The target is the flagellar transcriptional regulator FlhC from Burkholderiales: MSARSLLEDSRQIVKAIRMIELGARLQMLQSETNLPYERLLKLYKEVAGKSPSKGQLPFSTDWFMTWQPNIHASLFYNIHTYLMKSAPIDDSDAIVKAYELYTAEVKSYGVEPMLSLTRAWRLVRFIDSGLVTAMQCRRCKGQFINHPYELEDRFVCGLCEPPARAGKARKAGAIH

The starting design is a 75-residue minibinder: MKRERVLRFRIGNIVFEIRLSKGNIEDAFSLMEGLKKIADETGSEEVREEVNRFWSTFGFVIYLLYFFEDEEEEE

Modelled complex:
């Protein structure tokens, strides 16, 4: 819009700064803000002290299906879903807030987050496009990230049926 | 070397505290199933979403207690 308010411009700048501080890739900034590319580039250099990384995003849906990333992604997405249903928050702000809550929670347990902000953003956009879904485990009833083509009434999550390698600490099925 | 994690959670105006260890995981699952049934029976979407949100934290802590690496720090 050519007649932008100073207030709206300021909101977009603050939003972009926060994303850069959390490590967002330029592709996320371009998708989630209304700022022109040249302004994003200048802002990125001012906030991060360097030019943004170039190249394609390497993330596929398959990564979110591997055992540990799936658990992290499912936690993040459940937080995102909660925010979207519990507060008057727009989609982009919800991604950033959910990511902040996810990382704070995981770090409070003494664990490093496996998701970057960019991966968390890609997950939400994959779900929006129908390439990924959240699905209820038939055993524990928890919600986990899964392929949308899988049958929900047959889905069992990685906590209830962990992969064989996960059993180096415990055997599969120890939770029942 | 025993690991115990305390989860605090608010559902409506009630604060819940659950002490999780490897020795009480089955009881904890039973409690969570009961909370989900109550949330469904209330018909309150807010309560249902709060329980679902807490379930995700519960699942992550179960992952930590049962399947996370043995090299976790002792105090």
């Amino acid at each position: 819009m050519s007649a932008r308010s100073l207030l709206e411009d300021s909101r977009q700048i603050v939003k972009a700064i926060r994303m850069i501080e959390l490590g967002a890739r330029l592709q996320m900034l371009q998708s989630e803000t209304n700022l022109p590319y040249e302004r994003l580039l200048k802002l990125y250099k001012e906030v991060a002290g360097k030019s943004p990384s170039k190249g394609q995003l390497p993330f596929s849906t398959d990564w979110f299906m591997t055992w540990q990333p799936n658990i992290h992604a499912s936690l993040f997405y459940n937080i995102h879903t909660y925010l979207m249903k519990s507060a008057p928050i727009d989609d982009s702000d919800a991604i950033v807030k959910a990511y902040e809550l996810y990382t704070a929670e995981v770090k409070s347990y003494g664990v490093e987050p496996m998701l970057s902000l960019t991966r968390a953003w890609r997950l939400v956009r994959f779900i929006d496009s129908g390439l990924v879904t959240a699905m209820q485990c038939r055993r524990c009833k928890g919600q986990f990230i899964n392929h949308p083509y899988e049958l929900e009434d047959r889905f069992v999550c990685g906590l209830c049926e962990p992969p064989a390698r996960a059993g180096k600490a415990r055997k599969a099925g120890a939770i029942h | 070397m025993k690991r115990e994690r305390v989860l605090r959670f608010r559902i409506g105006n009630i604060v819940f505290e659950i002490r999780l260890s490897k020795g009480n995981i089955e009881d904890a699952f039973s409690l969570m199933e009961g909370l989900k049934k109550i949330a469904d029976e209330t018909g309150s979407e807010e309560v249902r979403e709060e329980v679902n949100r807490f379930w995700s934290t519960f699942g992550f802590v179960i992952y930590l207690l049962y399947f996370f690496e043995d090299e976790e720090e002792e105090e």

The site on FlhC includes a helical surface (W67 to K85, and E105 to Y109), a patch around C140 and K141, and loop residues such as P162 and R170. The binder meets it mostly with its second helix. All structures and binding effects here come from computation, not experiment.

What happens when the binder takes K36E and F67Y? K36 rests against the target's K141, and F67 against its W67 and P162. Predicted affinity falls sharply. E36 still touches K141, while Y67 keeps W67 and trades P162 for a hydrogen bond to Q68. That bond may be poor compensation for a nonpolar contact, though either change could be responsible.

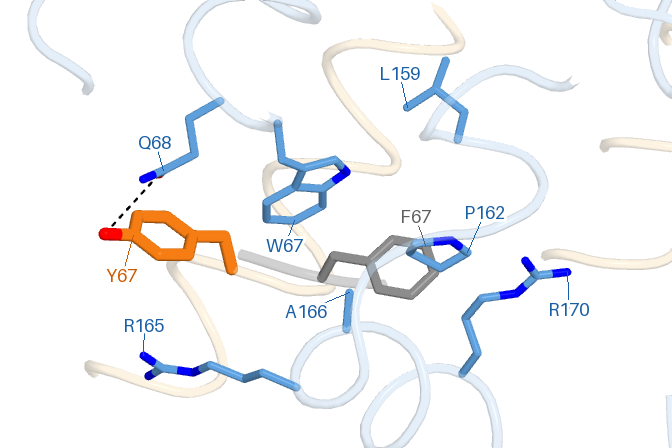
F67Y near target W67, Q68 and P162, with the old side chain gray, the new one orange and target residues blue. These views use one predicted model apiece and draw its polar contacts as dashes; the discussion ignores those that don't recur across predictions.

How does the starting design fare with L7F and K22E? Its L7 grazes the target's Y109, and K22 has no lasting contact. Computed binding goes down. F7 still only grazes Y109 and E22 finds no partner, so the contacts offer no explanation.

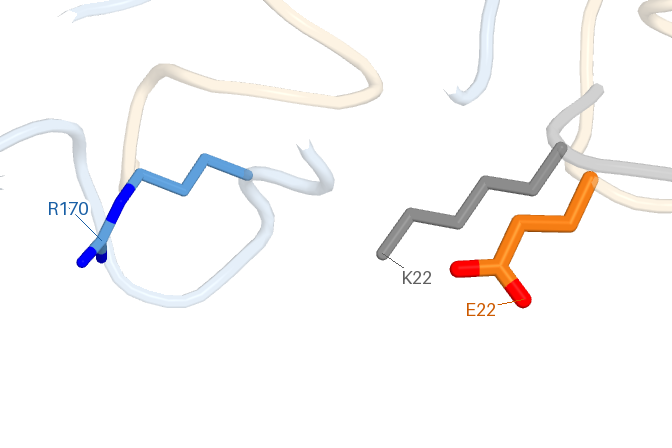
K22E and the target's R170.

What about S56L with F60Y, both in the second helix? S56 lies against the target's N78, and F60 nestles among its I71, H72, L75, V106 and Y109. Predicted affinity drops steeply, and the candidate has no reliable placement. Leucine may crowd N78, or the added hydroxyl may suit a largely nonpolar pocket poorly.

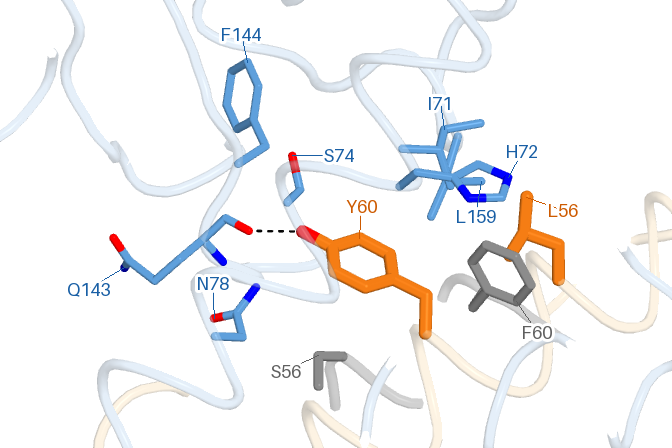
S56L and F60Y near target I71, H72 and N78.

Where do E50Y and Y66Q lead? The binder's E50 brushes the target's Y82, while Y66 leans on R170 and I175. Computed binding goes far down. The complex cannot be modelled with confidence, leaving the cause open.

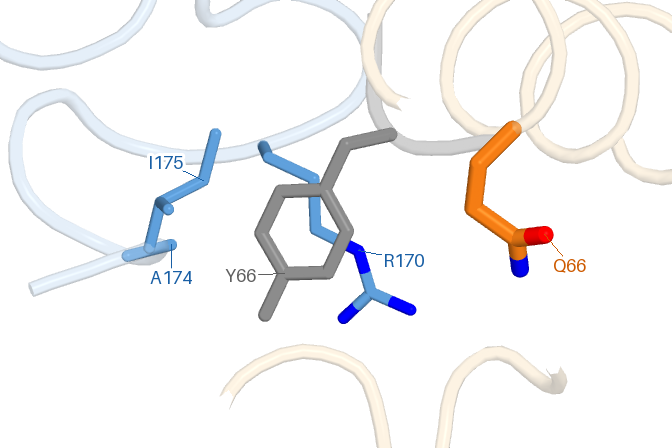
Y66Q laid onto the earlier pose, by target R170 and I175.

What do the loop changes K22A and F68V do? K22 has no steady partner, and F68 touches the target's V111. Predicted affinity holds about level. Neither new residue makes a lasting contact, which suggests that the V111 contact contributes little. The starting design remains the running best.

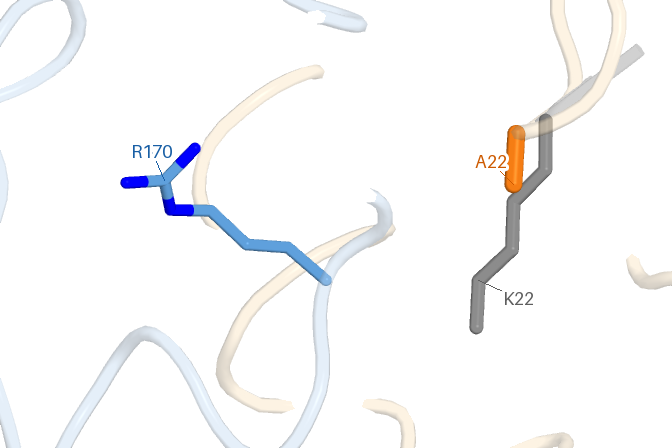
K22A with the target's R170.

How do R53I and F60L play out? R53 lies along the target's I79 and Y82 and forms a salt bridge with E105, while F60 sits in its five-residue pocket. Predicted affinity falls a long way. I53 touches N78, I79 and Y82 but cannot form the bridge, and L60 loses L75 and Y109. The binder shifts and picks up contacts elsewhere, including a salt bridge from its E45 to the target's K85, but these apparently cannot offset the losses.

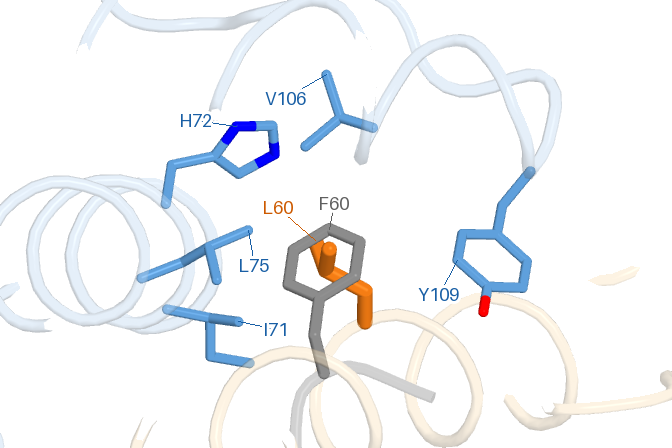
F60L among target I71, H72, L75, V106 and Y109.

What comes of E50I and E69R? The binder's E50 only skims the target's Y82, and E69 has no regular contact. Computed binding plunges, with no dependable pose. Such sparse contacts cannot explain it, although the pair does make the binder less negatively charged.

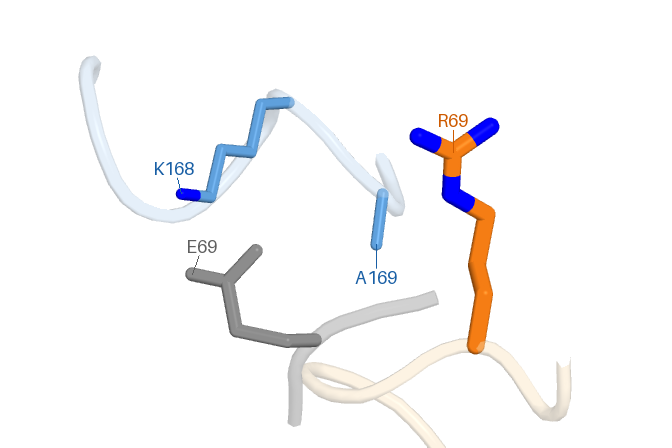
E69R laid onto the earlier pose, near target K168 and A169.

And F29Y with Y66L? F29, in the first helix, touches the target's C140 and I175, and Y66 touches R170 and I175. Predicted affinity rises, and this candidate becomes the running best. Y29 only brushes C140 and L66 has no steady contact, but the binder shifts and its Y63 now reaches the target's L159. The gain may come from this new seating, and neither change can be credited alone.

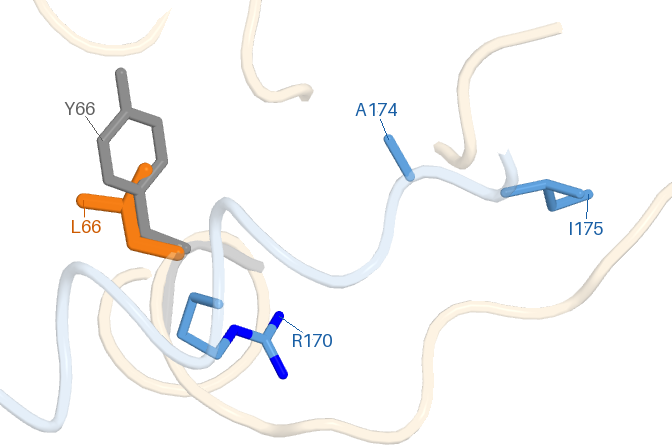
Y66L beside target R170, A174 and I175.

How does this new running best respond to Y29Q and R53Y? Y29 grazes the target's C140, and R53 has its contacts with I79, Y82 and E105. Computed binding goes down. Q29 loses touch, and Y53 keeps I79 and Y82 without the salt bridge. The binder's W55 and S56 gain hydrogen bonds, to the C140 backbone and N78. As with isoleucine at 53, the missing charge pair is a plausible cost.

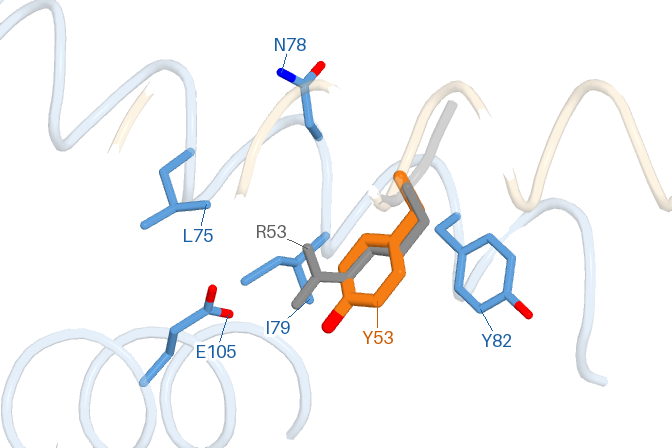
R53Y among target I79, Y82 and E105.

What if Y29Q comes with V61A instead? Y29 has its light contact with C140, and V61 presses on the target's Y109. Predicted affinity falls heavily, and no convincing pose emerges. Y29Q did less harm in the previous pairing, so suspicion falls on alanine, which may be too small to cover Y109.

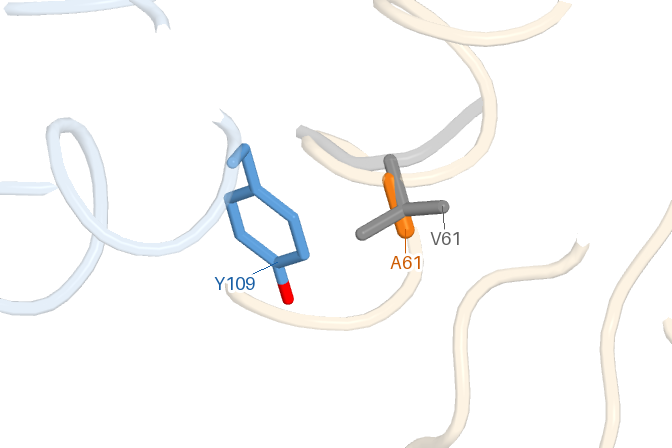
V61A next to the target's Y109.

What is the effect of neighboring tyrosines, L66Y and F67Y? L66 has no steady partner, while F67 sits against the target's W67 and P162. Predicted affinity falls. Y66 just reaches K168 and I175, Y67 swaps both old partners for Q68, and the binder's Y63 loses L159. Both candidates with Y67 give up P162, hinting that the hydroxyl draws the ring away from nonpolar surface.

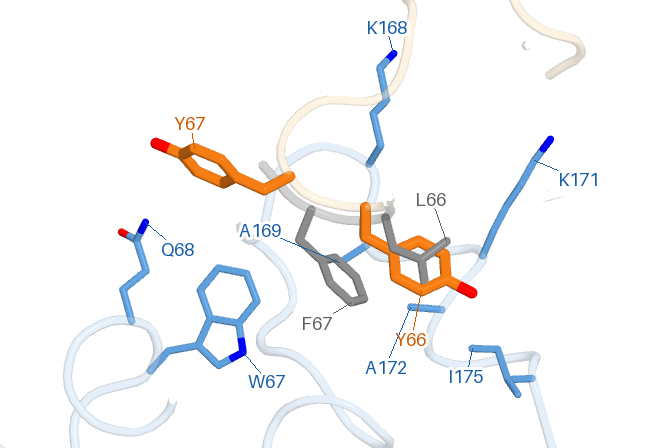
L66Y and F67Y near target W67, Q68, K168 and I175.

How about two shorter side chains, E49D and F60V? E49 touches the target's Y82 and forms a salt bridge with K85, and F60 occupies the pocket between I71 and Y109. Computed binding goes down sharply, leaving the binder's placement uncertain. Valine probably fills too little of the pocket, though aspartate's shorter reach could also matter.

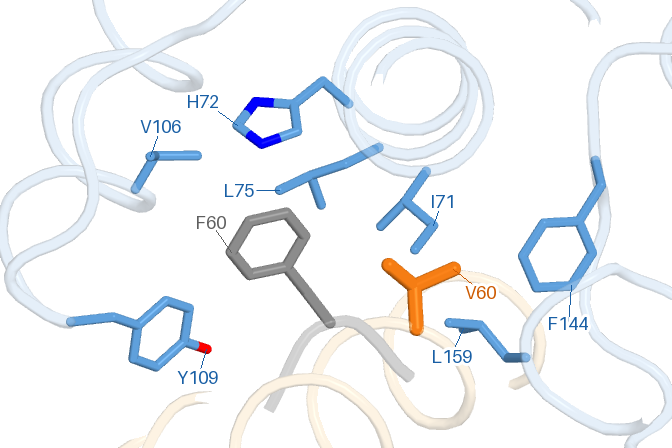
F60V among target I71, H72, L75, V106 and Y109.

What follows from L66S and D70S? Neither of these binder residues holds a steady contact. Predicted affinity takes a large fall. The serines make no lasting contacts either, but the pose shifts. The contacts give no reason, although serine's weaker preference for helices might unsettle the end of the second helix.

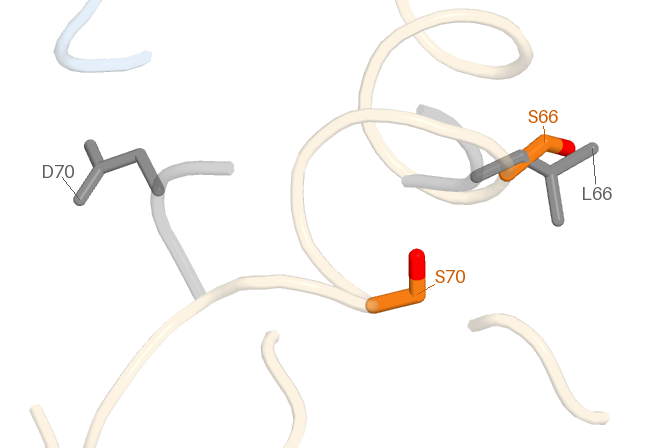
L66S and D70S, with the old binder laid onto the new pose and no target residue close enough to draw.

What do E69S and E71A do to the binder's acidic tail? Neither glutamate has a regular partner. Computed binding goes far down, and no trustworthy pose is found. Direct contacts do not account for this. Longer-range attraction to the target's basic loop, around K168, R170 and K171, is one possibility.

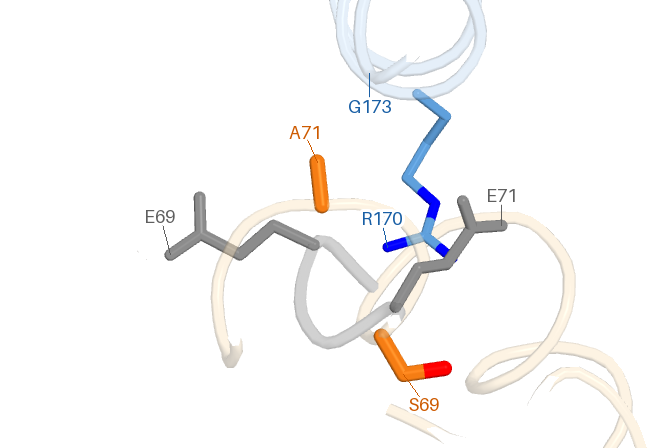
E69S and E71A laid onto the earlier pose, near target R170 and G173.

How does the running best take E49L and S56A? E49 touches the target's Y82 and pairs with K85, and S56 sits against N78. Computed binding goes up, and both changes are carried forward. The pose shifts, with L49 still against Y82 and K85, and A56 against N78. Leucine may replace the salt bridge with nonpolar contact to the ring and the lysine's carbon chain, while alanine stays small and favors a helix. Their separate shares are unknown.

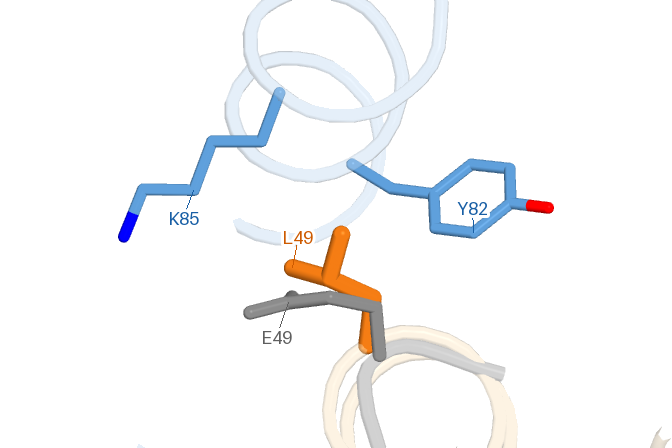
E49L beside target Y82 and K85.

What happens with Y29A and Y63M? In the running best, Y29 rests on the target's C140, while Y63 touches W67, Q68, I71 and L159 and hydrogen-bonds to Q68. Predicted affinity falls steeply. A29 has no steady contact, M63 loses L159 and the hydrogen bond, and the binder's F67 loses A166. The binder's R5 and A56 gain contacts with the Y109 backbone and L75, but the two rings seem to have been worth more.

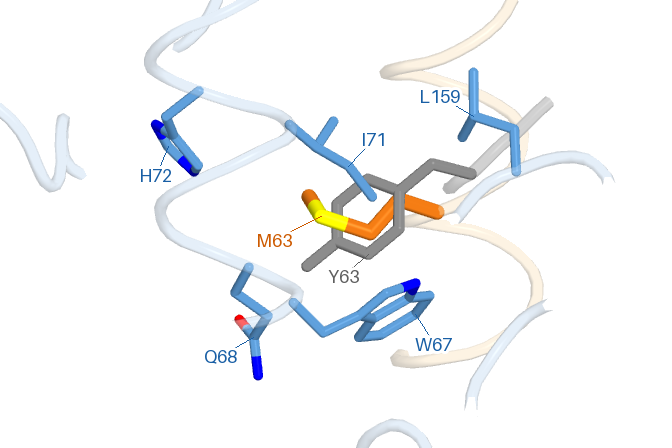
Y63M among target W67, Q68, I71 and L159.

The best design overall carries F29Y, E49L, S56A and Y66L, with a confidently modelled interface and higher predicted affinity than the start: MKRERVLRFRIGNIVFEIRLSKGNIEDAYSLMEGLKKIADETGSEEVRLEVNRFWATFGFVIYLLLFFEDEEEEE

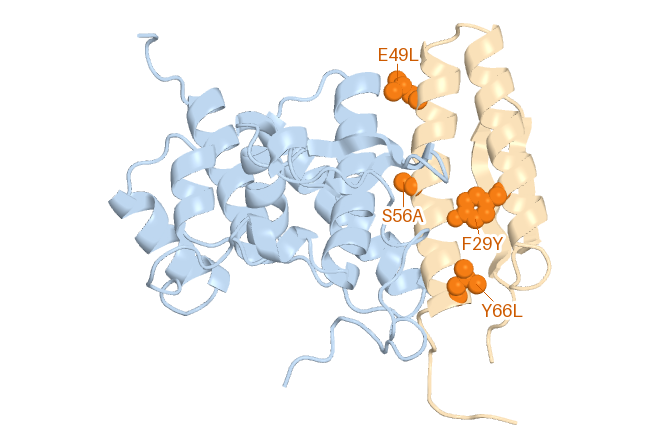
The final complex, with the target pale blue, the binder pale orange and the changed side chains as orange spheres.

So what does FlhC want from a binder? Since changes came in pairs, each preference is an inference. The predictions favor a helix with an aromatic face: F60 in the pocket of target I71, H72, L75, V106 and Y109, Y63 reaching Q68 and L159, and F67 against W67 and P162. The binder's V61 and L64 cover Y109, while W55 lies on K141 and G142.

At the target's E105, the predictions favor keeping the salt bridge from R53, alongside the hydrogen bond from T57. They also favor leucine at binder position 49 against Y82 and K85, a small residue at 56 against N78, a ring at 29 near C140, and leucine at 66.

Predicted binding is lower in every candidate that replaces F60 or R53, shrinks V61 or Y63, or puts tyrosine at 67. The same holds for those that remove E50 or acidic residues from the tail, so even charges with little direct contact are best left in place.